User: The target is the GspI C-terminal domain-containing type II secretion protein from Thermodesulfobacteriota, possibly just one domain of it.

Target sequence: MGVLLVVLLQVLTTALRAQETSLDHIQALLVAEKVLQENCGAQTLAAATYQGRDGRFDYLVRVSPQFEVSNPHINQLVRCSLIQVTVSWRQRNQAKSLALQTIRTAVEKKS

Starting nanobody: QVQLVESGGGLVQPGRSLRLSCAASGYTVRDYANAWYRQAPGKQRELVASILILGRTDYADSVKGRFTISRDNGKNTVYLQMNSLKPEDTAVYYCNVDGDDYWGQGTQVTVSS

A model of the two together, with the target as the first chain:
């Protein structure tokens, strides 16, 4: 009886820790998506870095132009940029992070 | 492939200082959380210091005010400056990224008269 109780408590504790880890990663993904929508809808996608905190999550966004094409006939610049988002946080005396990246394209008018 | 190589450990007298280095390859130190852990004989591995991507740091109570975590993004290296060393700081020190899967081999620090 006592050994069975200890094993059941150990299994329950392990399951609760796994659930907490999954919830933290989901929250970090939601922060990353929110940050992408707020900071990387910019018209130019020029080289830039954005950073901040959302509760216990630190985030860093880097915009790195990969490719630019200009059309002098219509005074336009097309920019293709890599956007990298990293989110970091602490969980149970561990430092955690996750990274996402995407490619976005923007058309910029030259005046 | 992530690789972490610790160095800078050794035998020192109490009250002296050491600086540990963790040379990283396979990832960019700037973009991830980094940490130092230690494990004394017969004890579980414990977090000593961490640095998050925006530079926010945290320390175990036993080392607060004596140890400083830092990084040099140009050298892709994480440091642990250990001042006012005590015999209870004797352990193998490990650097870690992301908290789970990537550990170095460790460097021994021994504080003894």
């Amino acid at each position: 009886m006592g050994v069975l109780l200890v094993v059941l408590l150990q299994v329950l504790t392990t399951a609760l820790r796994a659930q907490e880890t999954s919830l933290d990663h989901i929250q970090a993904l939601l922060v990353a998506e929110k940050v992408l929508q707020e900071n990387c809808g910019a018209q130019t996608l020029a080289a830039a870095t954005y950073q901040g905190r959302d509760g216990r999550f630190d985030y860093l966004v880097r915009v790195s132009p990969q490719f630019e094409v200009s059309n002098p006939h219509i005074n336009q610049l097309v920019r293709c940029s890599l956007i990298q988002v990293t989110v970091s946080w602490r969980q149970r005396n561990q430092a955690k992070s996750l990274a996402l990246q995407t490619i976005r394209t923007a058309v910029e008018k030259k005046s | 492939q992530v690789q972490l190589v610790e160095s800078g450990g050794g035998l020192v007298q109490p009250g002296r200082s050491l600086r540990l280095s963790c040379a990283a390859s396979g990832y960019t130190v700037r973009d991830y959380a980094n940490a130092w852990y230690r494990q004394a004989p017969g004890k579980q591995r414990e977090l000593v210091a961490s640095i998050l991507i925006l530079g926010r740091t945290d320390y175990a109570d036993s080392v607060k005010g004596r140890f400083t975590i830092s990084r040099d993004n140009g050298k892709n290296t994480v440091y642990l400056q250990m001042n006012s060393l005590k015999p209870e700081d004797t352990a193998v020190y490990y650097c870690n990224v992301d908290g789970d899967d990537y550990w170095g081999q460790g460097t021994q620090v021994t504080v003894s008269s």

Where is the site?

Model: It lies mainly on target strands, within Q51 to R62 and Q84 to A99. Both chains are numbered sequentially, without an antibody scheme. Every verdict on binding is computed from predicted structures, and neither structures nor outcomes are measured.

User: Each trial is compared with the baseline, the best design so far. True or false: with L52T, the binder no longer binds as well.

Model: True, it is predicted to bind far less well. In CDR2, L52 rests against target S88, W89 and R90. With threonine no reliable pose emerges, perhaps because a shorter, more polar side chain cannot cover that patch.

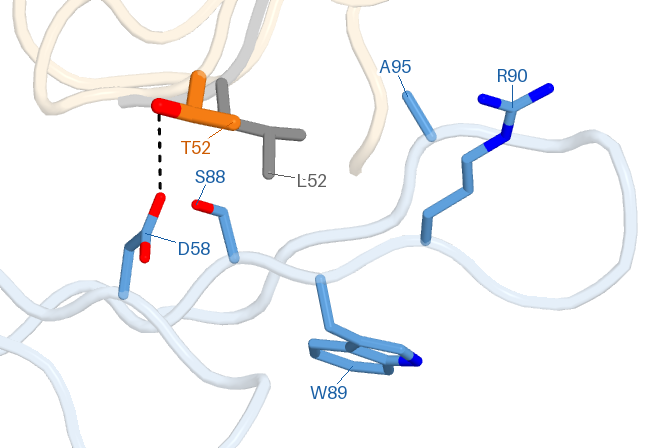
L52T, with the old side chain gray, the new one orange, and target S88, W89 and R90 blue. Throughout, dashed lines are the polar contacts of just the one model drawn; the text counts only contacts that most of the models share.

User: Does L54E+R56E+D100N make a better binder?

Model: No, a far worse one is predicted, with no dependable placement. Binder L54 touches target Q51, G52 and D58, while binder R56 and D100 form salt bridges with target D58 and K96 respectively. Two new acids near target D58 may be repelled, but no replacement is isolated.

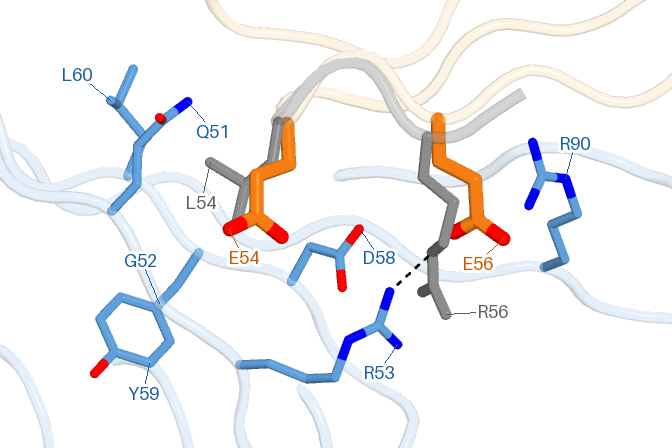
L54E+R56E near target Q51, R53, D58 and R90.

User: Is L54A a neutral change?

Model: No, it is predicted to be detrimental, and the pose becomes uncertain. Alanine probably loses much of this CDR2 leucine's contact with target Q51, G52 and D58.

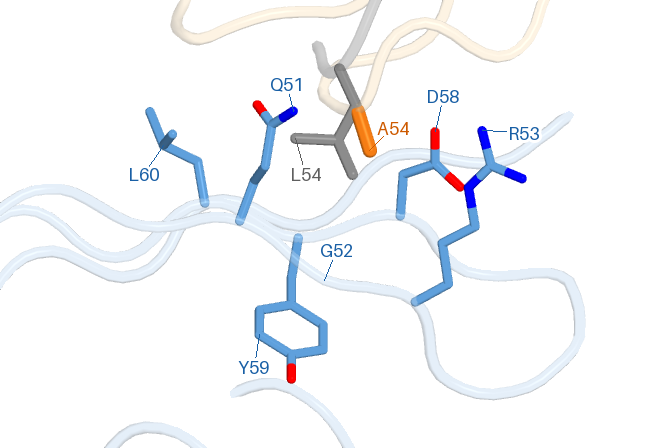
L54A beside target Q51, G52 and D58.

User: Should D98N bind worse than the baseline?

Model: No, it is expected to bind better, and it is carried forward. In CDR3, D98 hydrogen-bonds to the backbone and side chain of target S97. Asparagine keeps the side-chain bond and nestles against that serine. A neutral amide may be easier to bury than a charge.

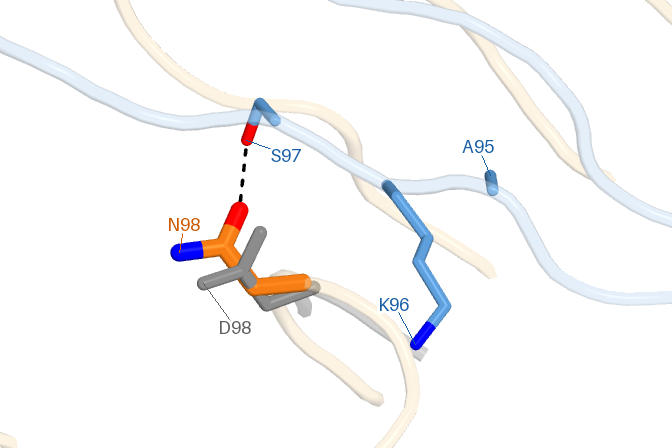
D98N with target A95, K96 and S97.

User: Is L54D an upgrade or a downgrade?

Model: A large predicted downgrade, without a trustworthy pose. Aspartate likely gives up leucine's nonpolar contact and brings a negative charge beside target D58.

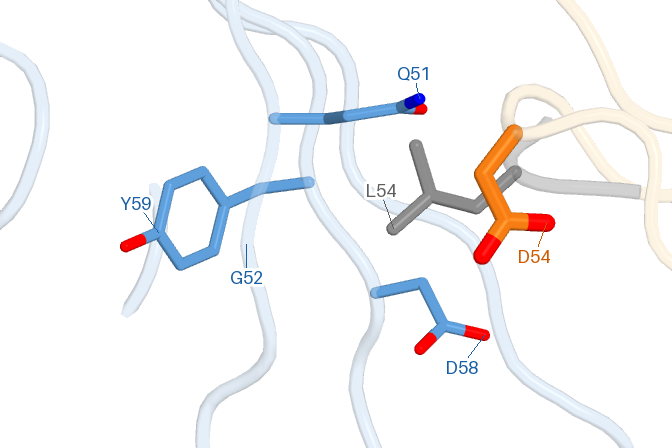
L54D near target Q51, G52 and D58.

User: How does A33G alter recognition of the target?

Model: Predicted recognition worsens sharply. In CDR1, A33 lies against target A95 and K96, and its backbone hydrogen-bonds to target S97. The variant cannot be placed reliably, possibly because glycine removes the methyl group and loosens the backbone.

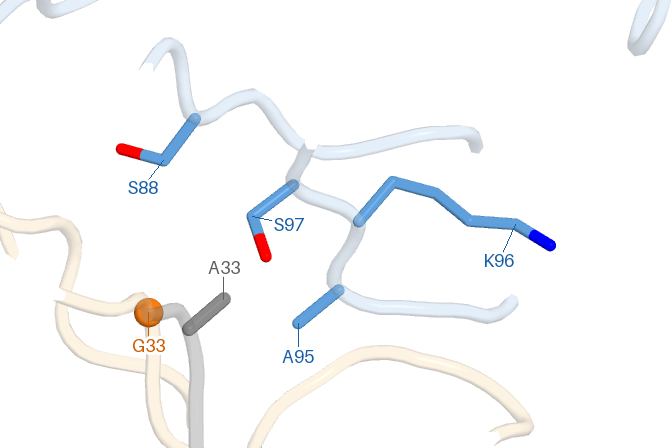
A33G beside target A95, K96 and S97.

User: True or false: L54I+N98D+G99A binds less well than the baseline.

Model: True, far less well in the prediction, with no convincing pose. It reshapes the side chain facing target Q51 and D58, reverses the helpful D98N, and adds a methyl where binder G99 makes a backbone hydrogen bond with target A95. Their shares cannot be separated.

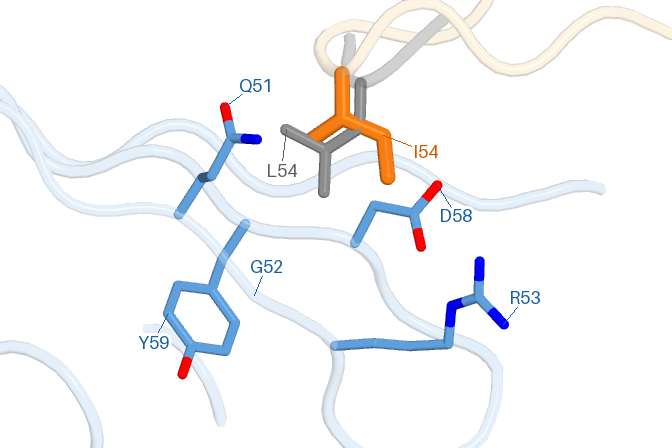
L54I near target Q51, G52 and D58.

User: Does R56Y improve the binder?

Model: No, predicted binding is worse. In CDR2, R56 forms a salt bridge with target D58, despite sitting beside positive target R53. Tyrosine contacts both, and its backbone bonds to target R90, but it pairs with no charge, which may explain the loss.

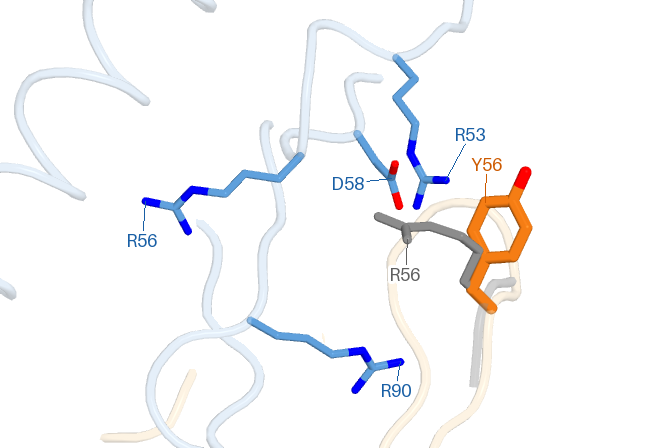
R56Y among target R53, D58 and R90.

User: Is I53L neutral for binding?

Model: No, it is modelled as highly detrimental. In CDR2, I53 fits against target D58, Y59 and T86 to S88, with a backbone hydrogen bond to that serine. Equally hydrophobic leucine yields no reliable pose, suggesting that shape matters.

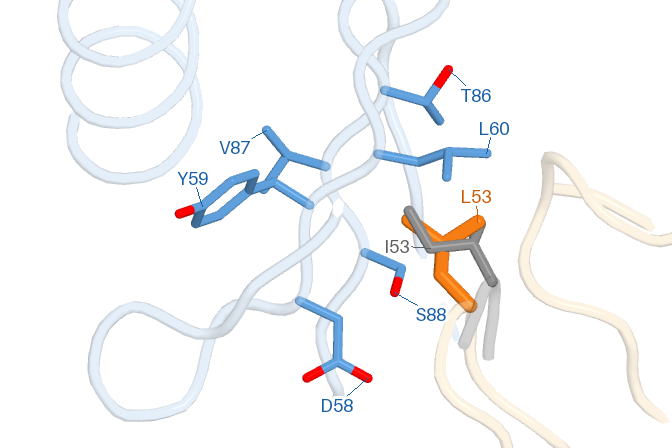
I53L with target D58, Y59, T86 and S88.

User: Should the L52V variant bind worse?

Model: Yes, far worse by prediction, and its placement is uncertain. Binder L52 spans target S88, W89, R90 and A95 in this baseline. Valine is nonpolar too, so leucine's reach or branching seems to count.

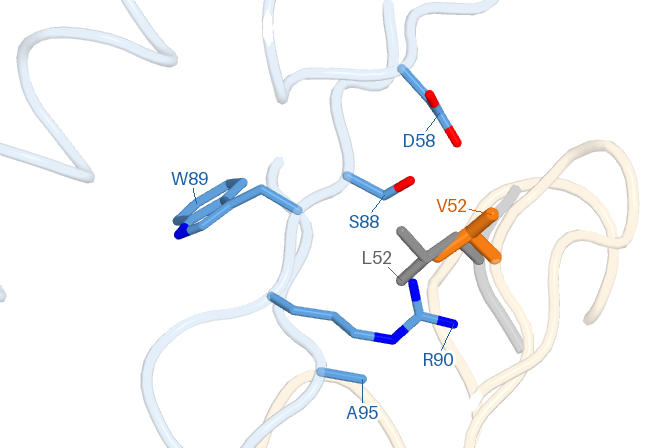
L52V laid onto the earlier design's pose, near target S88, W89, R90 and A95.

User: Upgrade or downgrade: N34H?

Model: A predicted upgrade, and it joins the baseline. Both asparagine and histidine at this CDR1 position only graze target A95. Binder D31 gains a hydrogen bond to target Q84, so the effect may be indirect, through the loop's conformation.

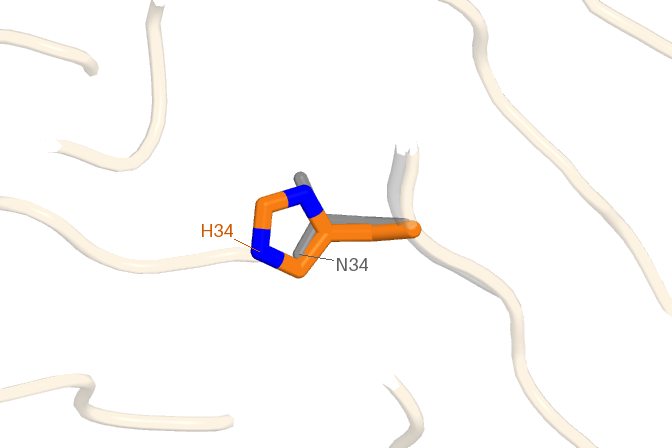
N34H, with no target residue close enough to draw.

User: How does R30I affect recognition?

Model: Predicted recognition is about unchanged, so the baseline stays. In CDR1, R30 leans on target L60 but sits near positive target R62. Isoleucine only brushes both, so lost contact may offset relieved repulsion.

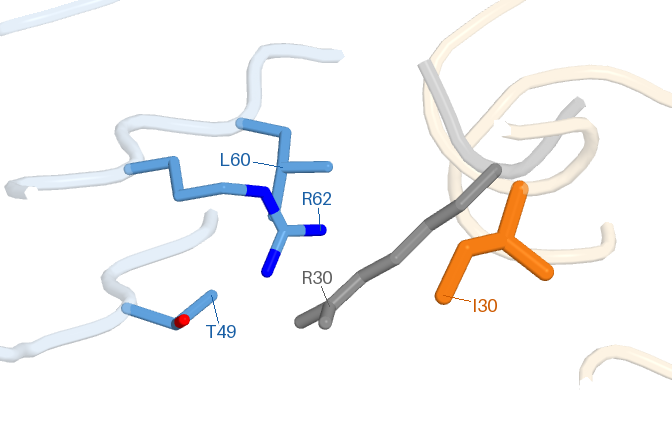
R30I near target T49, L60 and R62.

User: True or false: R30I+R56E+D101S weakens binding.

Model: False; predicted binding improves, and all three enter the baseline. Binder position 56 trades its salt bridge with target D58 for one with target R90, though it now shares that nearby aspartate's charge. Binder I30 makes scant contact, and position 101 in CDR3 has no steady contact before or after. Elsewhere, binder Y37 and D100 lose hydrogen bonds to target N93 and Q94, and binder D58 eases off target R90. The new bridge is a plausible cause of the gain, but it is not isolated.

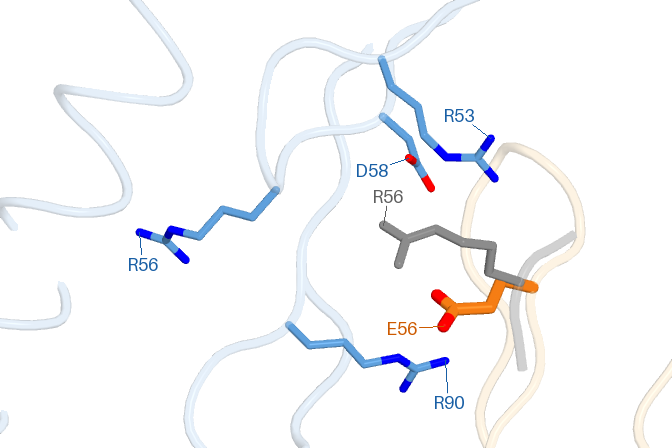
R56E among target R53, D58 and R90.

User: Does D31G+Y32L+E56D make a better binder?

Model: No, a much worse one is predicted. Binder G31 keeps the backbone bond to target T86 but loses the salt bridge to target R62 and hydrogen bond to Q84. Binder Y32 covers target T86 and A99, whereas leucine only skims T86 and S97. Binder D56 pairs with target R53 instead of R90. Any of these could contribute.

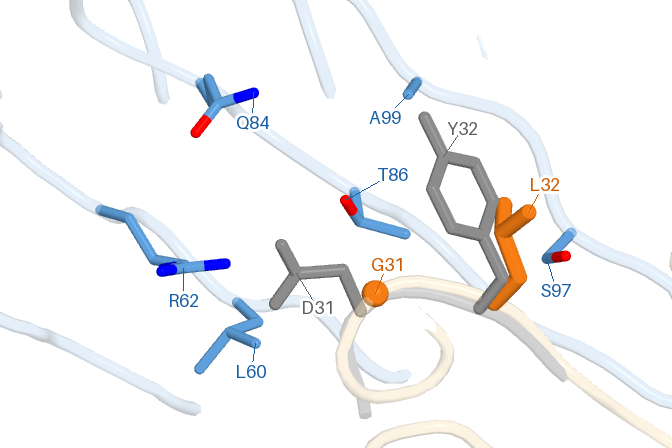
D31G+Y32L near target R62, Q84, T86 and A99.

User: Is D31E+D58E+N98K neutral?

Model: No, it is computed to be strongly detrimental, leaving no credible pose. Longer side chains may upset binder D31's bonds to target R62 and Q84, and binder N98's bond to target S97. Binder D58 hardly contacts target R90 and N93. The cause remains unresolved.

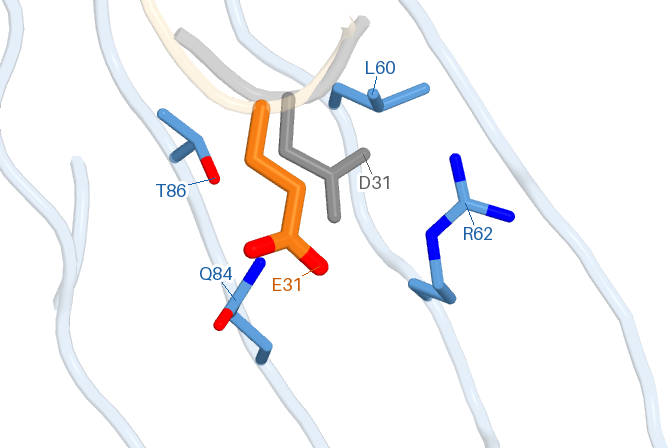
D31E laid onto the earlier design's pose, near target R62, Q84 and T86.

User: Should L54V bind worse than the baseline?

Model: Yes, it is expected to bind far worse. Valine touches target Q51 and D58 as leucine does, so the contacts do not explain the drop.

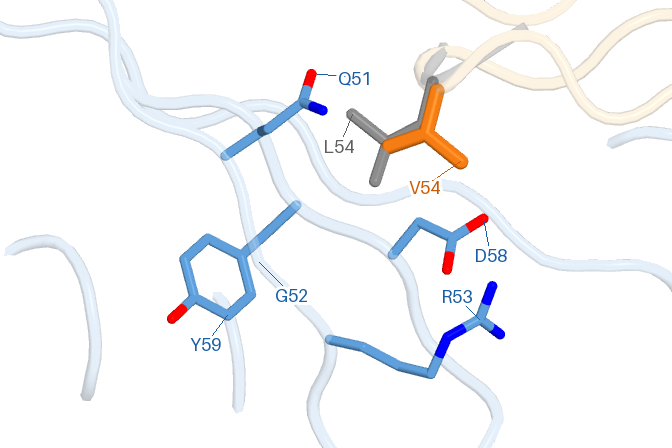
L54V beside target Q51 and D58.

User: Is L52D a step up or down?

Model: A large predicted step down, with no settled pose. Aspartate might seem suited to target R90, but it probably cannot replace leucine's nonpolar contact across target S88 to R90 and A95.

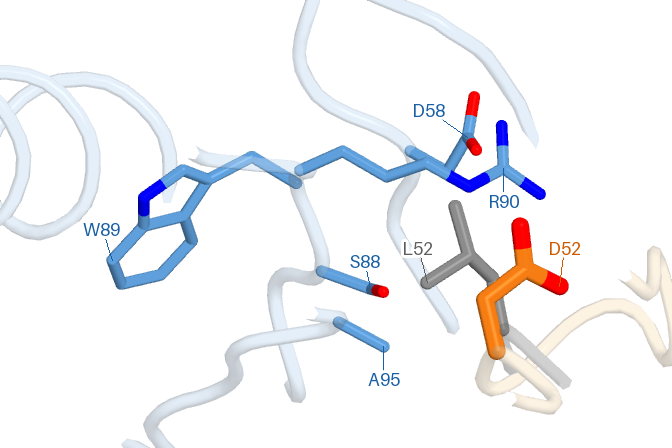
L52D near target S88, W89, R90 and A95.

User: How does I53H change recognition?

Model: Modelled recognition worsens greatly. Histidine keeps most of isoleucine's neighbours and hydrogen-bonds to target S88 and the L60 backbone, but loses target T86. Binder A33 also loses contact with target K96, and binder E56 its bridge to target R90, suggesting that the ring shifts the fit.

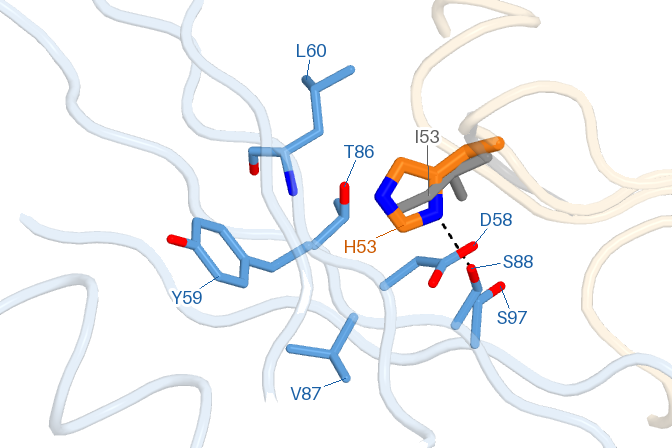
I53H with target L60, T86 and S88.

User: Which design is best overall?

Model: The one carrying R30I+N34H+R56E+D98N+D101S. It is predicted to bind far better than the start, with moderate confidence in its interface.

Its sequence: QVQLVESGGGLVQPGRSLRLSCAASGYTVIDYAHAWYRQAPGKQRELVASILILGETDYADSVKGRFTISRDNGKNTVYLQMNSLKPEDTAVYYCNVNGDSYWGQGTQVTVSS

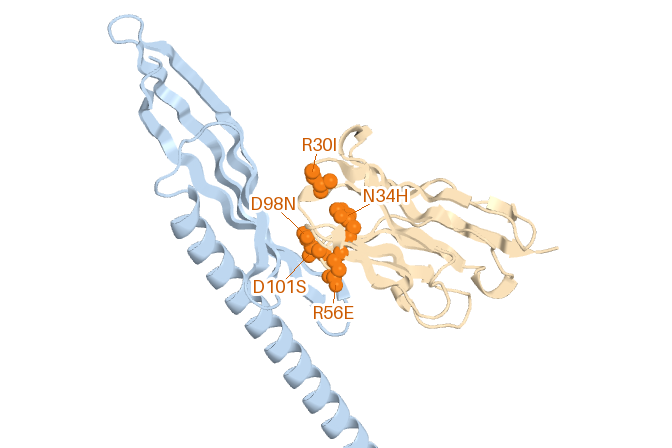
The final complex, with the target pale blue, the binder pale orange and changed side chains as orange spheres.

User: What does this target want from a binder?

Model: The predictions favor a precisely shaped hydrophobic CDR2, with binder L52, I53 and L54 against the target strands. Every replacement tried there fares worse, even conservative ones. Beside them, they favor alanine over glycine at binder position 33, histidine at 34, and neutral asparagine at 98, facing target S97.

Other preferences rest on combined replacements and are less certain: binder D31, E56 and D100 paired with target R62, R90 and K96 respectively, aromatic binder Y32 over target T86 and A99, and binder G99 bonded to the target A95 backbone. Above all, the predictions argue against shortening, rebranching or adding polarity to the three hydrophobic CDR2 side chains.